A minibinder against a bacterial STAS/SEC14 domain-containing protein

The starting design is a helical minibinder of 85 residues that sits mainly with its third and fourth helices against the target, a bacterial STAS/SEC14 domain-containing protein. All structures and binding outcomes here are computed predictions, and none comes from an assay.

Target sequence: MNPEVSFDHPSRIITMRFVGTVNYDTLIGFMTHLLEHPEFNQEYDGICDTRDAVLELSYEDLIKFRAWLETRDRDGKSRGRWAIVADTNLNYATSRMWEGLSAGYYASLRVFKNEEDALAWLHARA

Starting binder sequence: QEDDREGGREGDEEDYDYNLTEKQLKQLLEFVRAAKEQIEEAEKEEGEKKDRKKEMREFHADDFEEFLKIYIKAQAAREKLEAEQ

Backbone model:
């Protein structure tokens, strides 16, 4: 039902783990849950793990999602880097489309096929 | 686990990765179309935001090839399964 969300405050990393079929409505519900979470801090980096999920998000859904996120945008607020872990062709393609469509919203967003590479990227020196 | 070995040939062992529903195939086709449109739009627009549009075009060109490859393989896998029925 809800994604598993955890916060590693020492490292300033948010982890979201999706399970099951993710469509637009469930995505908005998951993101609302995250954004309203008492521990949420938009400056943290993040990992979105989709390995146990099926991303059923059309191009139109992703456009709507970007617009929805922008209704919550505030000038002068920084956002961290977000990694998506996607190891199926559908999830990978969907995540890569989102990487392109999310340009300018996150500090940077990248797609990885395994968690180890995502963590290495988030720990890389500036 | 799927047991679909009528015809003797198993599908590819990775065909769970290409074994997509019609809805999921449509999703990929939309990504192919969207990537192509972004490339074409970036090629038409010149001027002050050229560097940013060039990055978007190059990003979508890589995605176009990747999405098309996945779509073609998924479509072929689906046609093979339907032929075995």
């Amino acid at each position: 039902m809800n994604p598993e969300v955890s916060f590693d405050h020492p490292s300033r990393i948010i982890t979201m783990r999706f399970v099951g079929t993710v469509n637009y409505d469930t995505l908005i519900g998951f993101m609302t849950h995250l954004l309203e979470h008492p521990e949420f801090n938009q400056e943290y980096d993040g990992i979105c793990d989709t390995r146990d999920a099926v991303l059923e998000l059309s191009y139109e859904d992703l456009i709507k999602f970007r617009a929805w996120l922008e209704t919550r945008d505030r000038d002068g607020k920084s956002r961290g880097r977000w990694a998506i872990v996607a190891d199926t062709n559908l999830n990978y393609a969907t995540s890569r489309m989102w990487e392109g469509l999310s340009a300018g919203y996150y500090a940077s967003l990248r797609v990885f096929k395994n968690e180890e590479d995502a963590l290495a990227w988030l720990h890389a020196r500036a | 686990q799927e047991d679909d070995r009528e015809g003797g040939r198993e599908g590819d062992e990775e065909d769970y990765d290409y074994n997509l529903t019609e809805k999921q195939l449509k999703q990929l086709l939309e990504f192919v179309r969207a990537a192509k449109e972004q490339i074409e739009e970036a090629e038409k627009e010149e001027g002050e935001k050229k560097d940013r549009k060039k990055e978007m075009r190059e990003f979508h060109a890589d995605d176009f090839e990747e999405f098309l490859k996945i779509y073609i393989k998924a479509q072929a896998a689906r046609e093979k399964l339907e032929a075995e029925q």

At the centre, the binder's F31 reaches from helix 3 into a largely hydrophobic pocket formed by target S58, Y59, L62, A93, T94 and M97. Along the same helix, Q27 hydrogen-bonds to target T94 and the backbone of L55 and L57, while binder K23 and Q24 engage target E56. Helix 4 lays F59, D63, F67 and I70 along the target's helical stretch from N89 to G100, with binder D63 forming a salt bridge to target R96. From helix 2, D17 and Y18 meet target N89. Each design below is compared with its parent, the best design up to that point.

The first design makes the changes E30Q, K53E and I72T. In helix 3, E30 hydrogen-bonds to the backbone of target Y59, while K53 and I72 in helix 4 have no lasting contact with the target. Against the parent, predicted binding is a tie, and the parent stays. Q30 makes the same hydrogen bond, which suggests that a neutral amide serves this backbone about as well as a carboxylate.

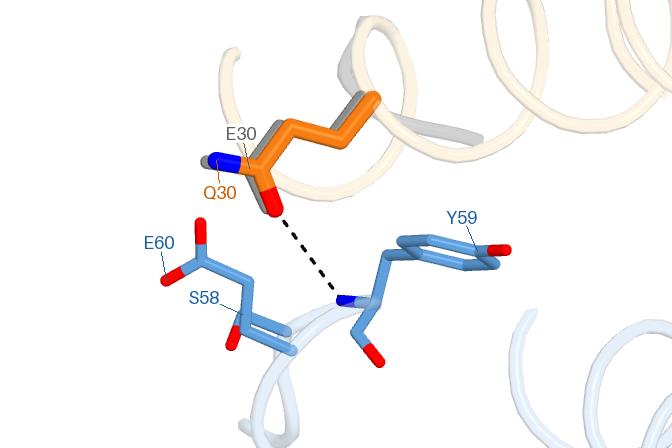
E30Q beside target S58, Y59 and E60, with the old side chain in gray, the new one in orange and target residues in blue. In every panel, a dashed line is a polar contact in that particular model; a bond that most other predictions lack is treated as absent in the text.

The second design makes Y16L alone, at a helix 2 position that does not engage the target. It produces predicted binding about equivalent to the parent's and is not kept. Leucine also stays clear of the target, which probably explains why the ring is dispensable.

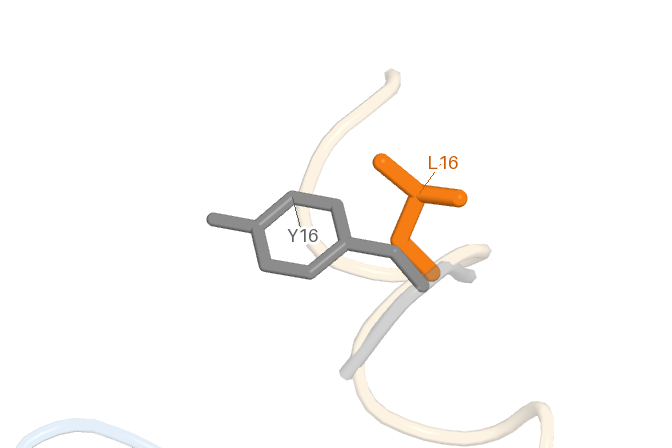
Y16L, with no target residue near enough to draw.

The third design combines Q27I, F31D and F59S. Q27 bonds to the target's L55 and L57 backbone and to T94, F31 fills the central pocket, and F59 rests on target E99 and G100. Predicted affinity falls sharply, and no reliable bound arrangement emerges. Burying a carboxylate among hydrophobic groups is likely costly, but isoleucine also gives up side-chain hydrogen bonds and serine offers little packing, so no single change can be blamed.

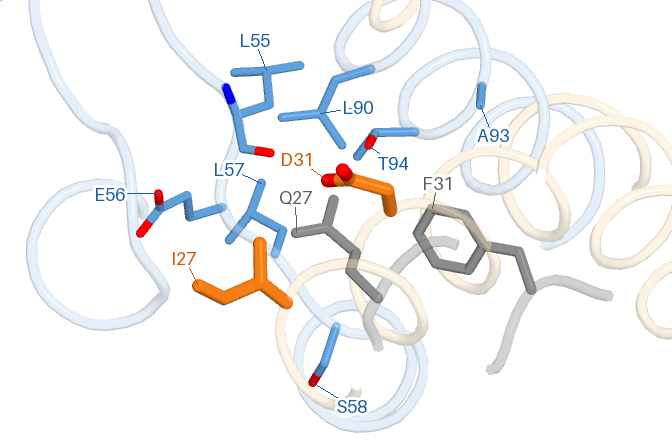
F31D and Q27I overlaid on the parent's pose, near target L55, E56, L57, S58, L90, A93 and T94.

The fourth design carries D17P, Y18F, F31Y and D63V. Binder D17 hydrogen-bonds to target N89 and Y18 leans on it, while F31 occupies the pocket and D63 pairs with target R96. Expected affinity is greatly decreased relative to the parent, and the binder's placement becomes uncertain. Proline may disturb helix 2 as well as removing hydrogen bonds, and valine cannot form a salt bridge, though the effects of the four changes cannot be separated here.

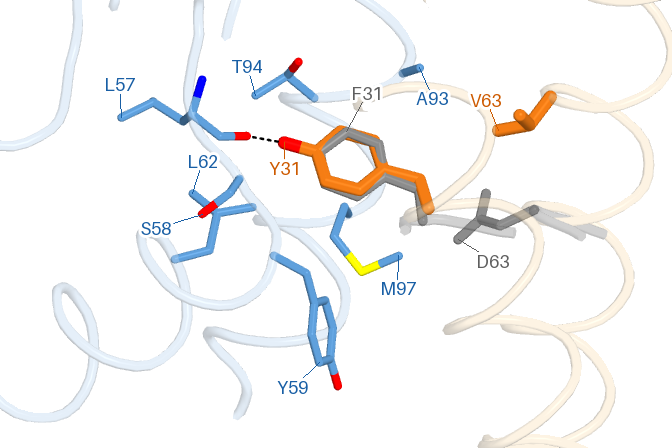
F31Y and D63V, with target L57, Y59, L62, A93, T94 and M97 among the residues drawn.

The fifth design brings together Y16L, E22Q, E30Q and K49M. Of the old residues only E30 holds the target, at the Y59 backbone; Y16, E22 in helix 3 and K49 in a loop make no persistent contact. In predicted binding the advantage goes to the variant, which becomes the parent with all four changes. Q30 keeps its bond, the other new residues stay off the target, and binder D17 gains a hydrogen bond from its own backbone to target N89. Since Y16L and E30Q appear earlier in ties, E22Q, K49M or the combination may be responsible, but the contacts do not show how.

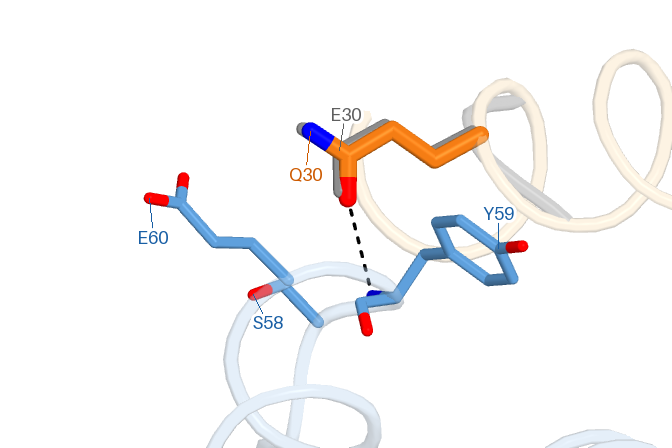
E30Q next to target S58, Y59 and E60.

The sixth design makes only I70A, shortening a helix 4 side chain that lies against target N89. This produces far looser predicted binding than the parent's, with no dependable pose. Here the change is isolated, so position 70 matters more than its modest contact suggests. Isoleucine's bulk may close this edge of the interface or support the binder's own helices.

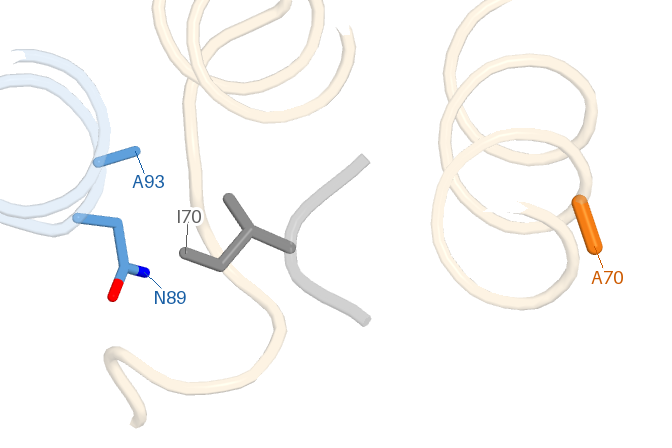
I70A placed on the parent's pose, beside target N89 and A93.

The seventh design introduces D17F, L28R, Q30R and I70L. D17 touches target T88 and hydrogen-bonds to N89, binder L28 grazes target A93, Q30 bonds to the target's Y59 backbone, and I70 meets target N89. Modelled affinity drops steeply, and the complex cannot be placed with confidence. Phenylalanine cannot reproduce aspartate's hydrogen bonds, and R28 would put a long, charged group near a nonpolar surface. Either could contribute.

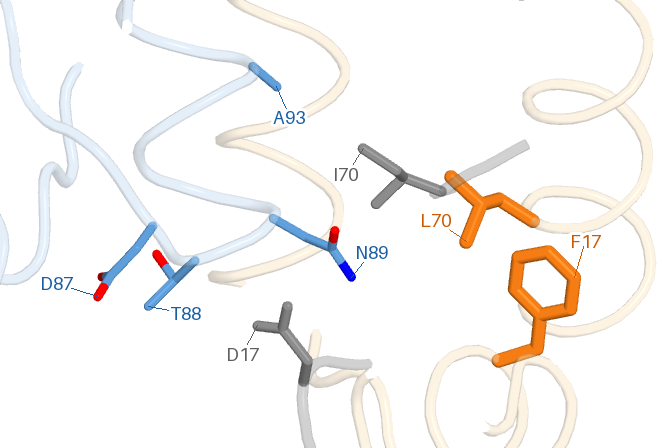
D17F and I70L superimposed on the parent's pose, with target D87, T88, N89 and A93.

The eighth design has Q27G, F31M, A35K and F59L. Q27 holds the target's loop backbone, F31 sits in the pocket, A35 brushes target M97, and F59 covers target R96, E99 and G100. Computed affinity is much lower than the parent's, and no pose is well defined. Methionine and leucine may be poor substitutes for flat rings, but glycine also removes polar contacts and tends to weaken a helix, and lysine brings charge close to target M97.

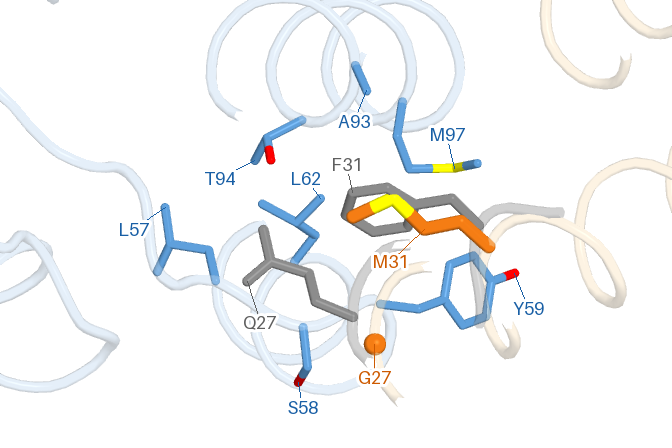
F31M and Q27G laid over the parent's pose, among target L57, S58, Y59, L62, A93, T94 and M97.

The ninth design alters helix 4 with F59D, D63Y and I70R. F59 and D63 both contact target R96, by packing and by a salt bridge, and I70 rests on target N89. The predicted advantage goes to the parent by a wide margin. The binder shifts: D59 takes over the salt bridge, Y63 lies against target Y92, A93 and R96, and R70 finds no stable partner. Binder D17 and Q30 lose their hydrogen bonds to the target backbone, so the new contacts apparently do not make up for the original seating.

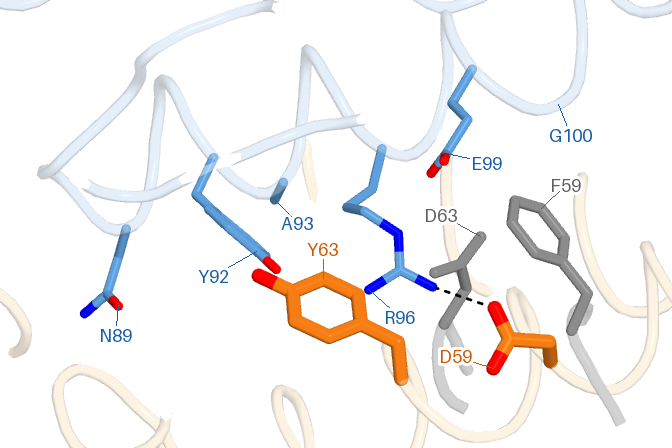
D63Y and F59D with target N89, Y92, A93, R96, E99 and G100.

The tenth design makes L28V, F31Y and K50T. L28 only skims target A93, F31 fills the pocket, and the loop residue K50 is off the interface. The changes produce tighter predicted binding, and all three pass into the new parent. Y31 keeps most of the ring's packing and adds hydrogen bonds to target T94 and the L57 backbone; V28 lightly touches target L90, and T50 has no regular contact. A hydroxyl meeting polar groups in the pocket is the likeliest reason, although it is not tested alone. The fourth design also contains F31Y, so its loss probably comes from the accompanying changes.

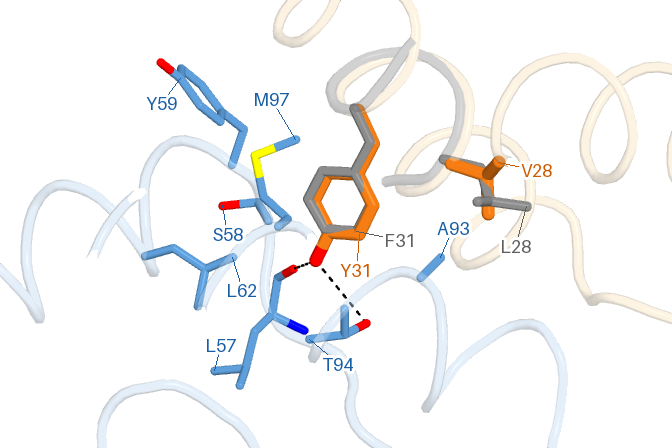
F31Y and L28V with target L57, S58, Y59, L62, A93, T94 and M97.

The eleventh design modifies the binder through A42L, at a helix 3 position without sustained target contact. Predicted affinity rises, and this becomes the parent. L42 does not engage the target either, and binder Y18 and F67 lose their packing on target N89 and M97 respectively. The contacts do not explain the gain; better packing within the binder is one possibility.

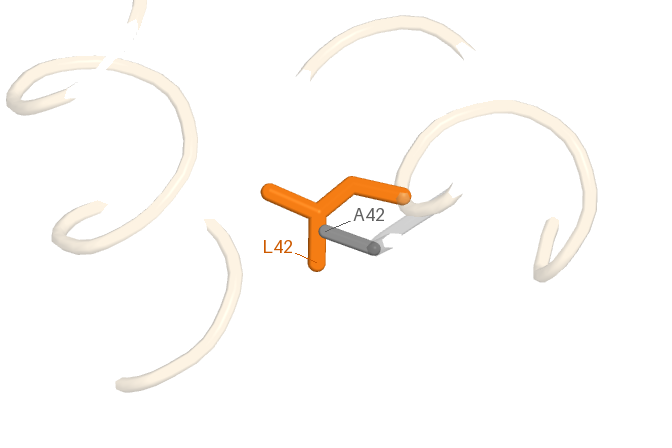
A42L, with no target residue within drawing range.

The twelfth design carries D3E, E13L and K53E, in helices 1, 2 and 4, all off the interface. Expected affinity roughly matches that of the parent, which is retained. The new residues also leave the target alone, consistent with these positions being tolerant.

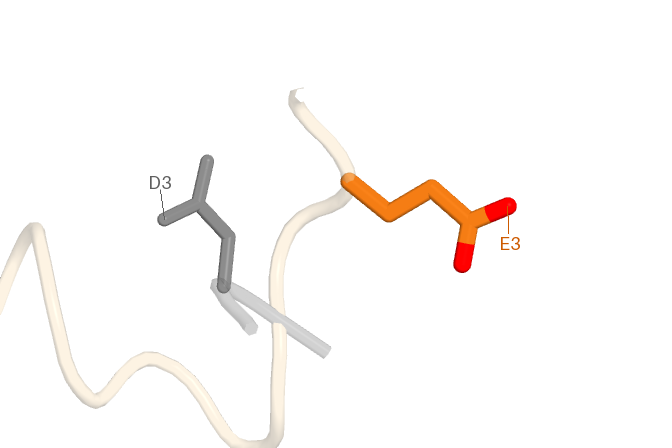
D3E with the parent laid onto the new pose and no target residue close enough to show.

The thirteenth design combines D17L, Q24R and F59Q. D17 bonds to target N89, Q24 bonds to target E56 and touches L90, and binder F59 lies over target R96, E99 and G100. Predicted binding strongly favors the parent, and the variant has no trustworthy pose. Arginine could in principle pair with target E56, but any such benefit seems outweighed, perhaps by losing the polar group at 17 and the ring at 59.

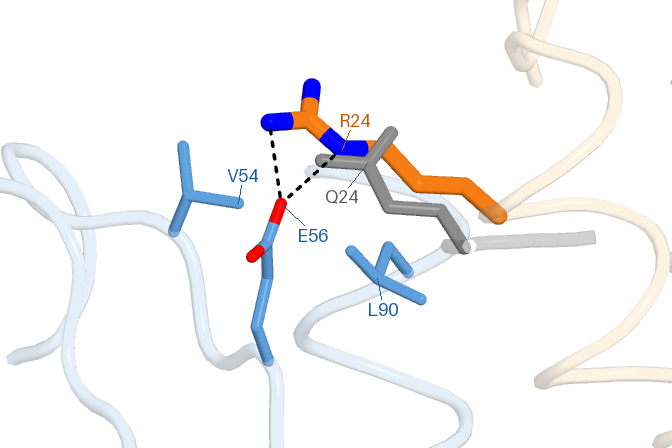
Q24R near target V54, E56 and L90.

The fourteenth design makes Q30D, Y31F, E45K and D63A. Q30 bonds to the target's Y59 backbone, Y31 to target L57 and T94, and D63 pairs with target R96, while E45 in helix 3 is uninvolved. The result is looser predicted binding than the parent's. The shorter D30 loses its contact, F31 packs in the pocket without hydrogen bonds, and A63 hardly reaches target R96. These polar losses plausibly explain the decline, in unknown shares.

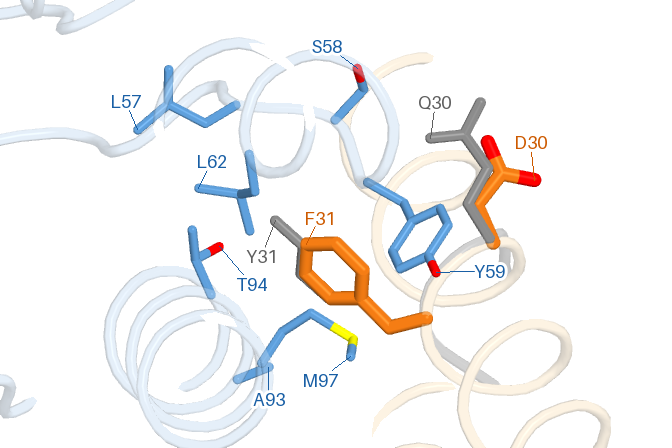
Y31F and Q30D beside target L57, S58, Y59, L62, A93, T94 and M97.

The fifteenth design changes helix 3 through Q30H, A34W and Q38I. Q30 holds the target's Y59 backbone, A34 fits against target Y59 and M97, and Q38 makes glancing contact with those residues and target L101. Computed affinity falls a long way, leaving the bound position unresolved. Tryptophan is probably too large for alanine's space, though the other changes may add to the loss.

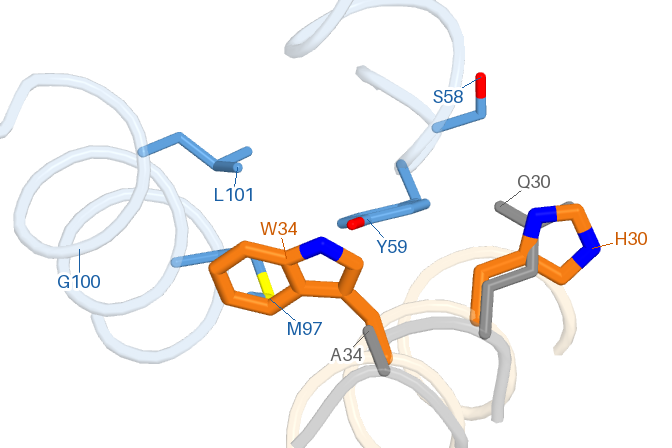
A34W and Q30H set onto the parent's pose, with target S58, Y59, M97, G100 and L101.

The sixteenth design has D17H, L20M, Q30K and A34V. D17 bonds to target N89, the loop residue L20 just reaches target L90, and binder Q30 and A34 both contact target Y59. Predicted affinity is about level with the parent's, and the changes are not kept. H17 loses the hydrogen bonds, but M20 settles against target L90, K30 lies on target Y59 and forms a salt bridge with E60, and V34 preserves alanine's contacts. Gains and losses may cancel.

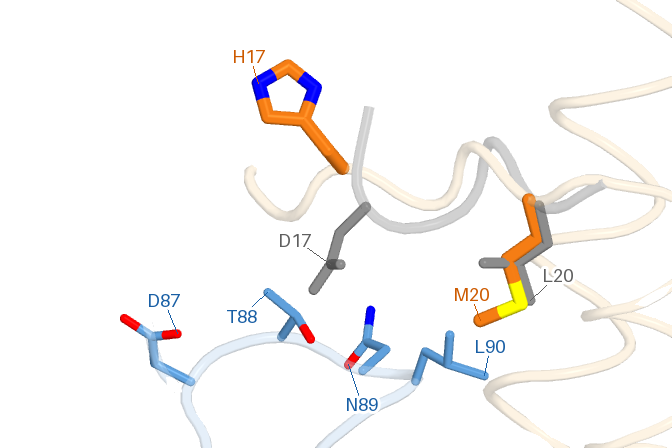
D17H and L20M near target D87, T88, N89 and L90.

The best design overall is the eleventh, which carries Y16L, E22Q, L28V, E30Q, F31Y, A42L, K49M and K50T. It is predicted to bind far better than the start, with a confidently modelled interface.

Final binder sequence: QEDDREGGREGDEEDLDYNLTQKQLKQVLQYVRAAKEQIEELEKEEGEMTDRKKEMREFHADDFEEFLKIYIKAQAAREKLEAEQ

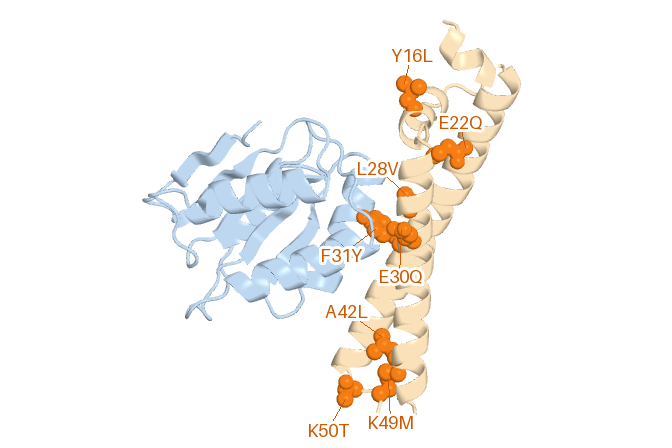
The whole final complex, with the target in pale blue, the binder in pale orange and side chains that differ from the start as orange spheres.

The predictions favor an aromatic residue at binder position 31, with tyrosine apparently best among those tried because it both fills the pocket and bonds to target L57 and T94. Around it, glutamines at 24 and 27 suit the target's L55 to L57 loop. Position 30 accepts glutamine, glutamate or lysine, all long enough to reach target Y59, and position 34 accepts a small hydrophobic side chain. On helix 4, the favored set is phenylalanine at 59 and 67 and aspartate at 63 around target R96, with isoleucine at 70 against target N89. Aspartate at 17 also suits target N89, though histidine is tolerated alongside other changes. Positions off the interface can matter too, as leucine at 42 shows.

The clearest thing to avoid is shrinking binder I70 to alanine. With less certainty, because the changes come in groups, the predictions also disfavor charge in the central pocket, a very bulky residue at 34, loss of the ring at 59, and removal of the polar contacts at 27 and 63.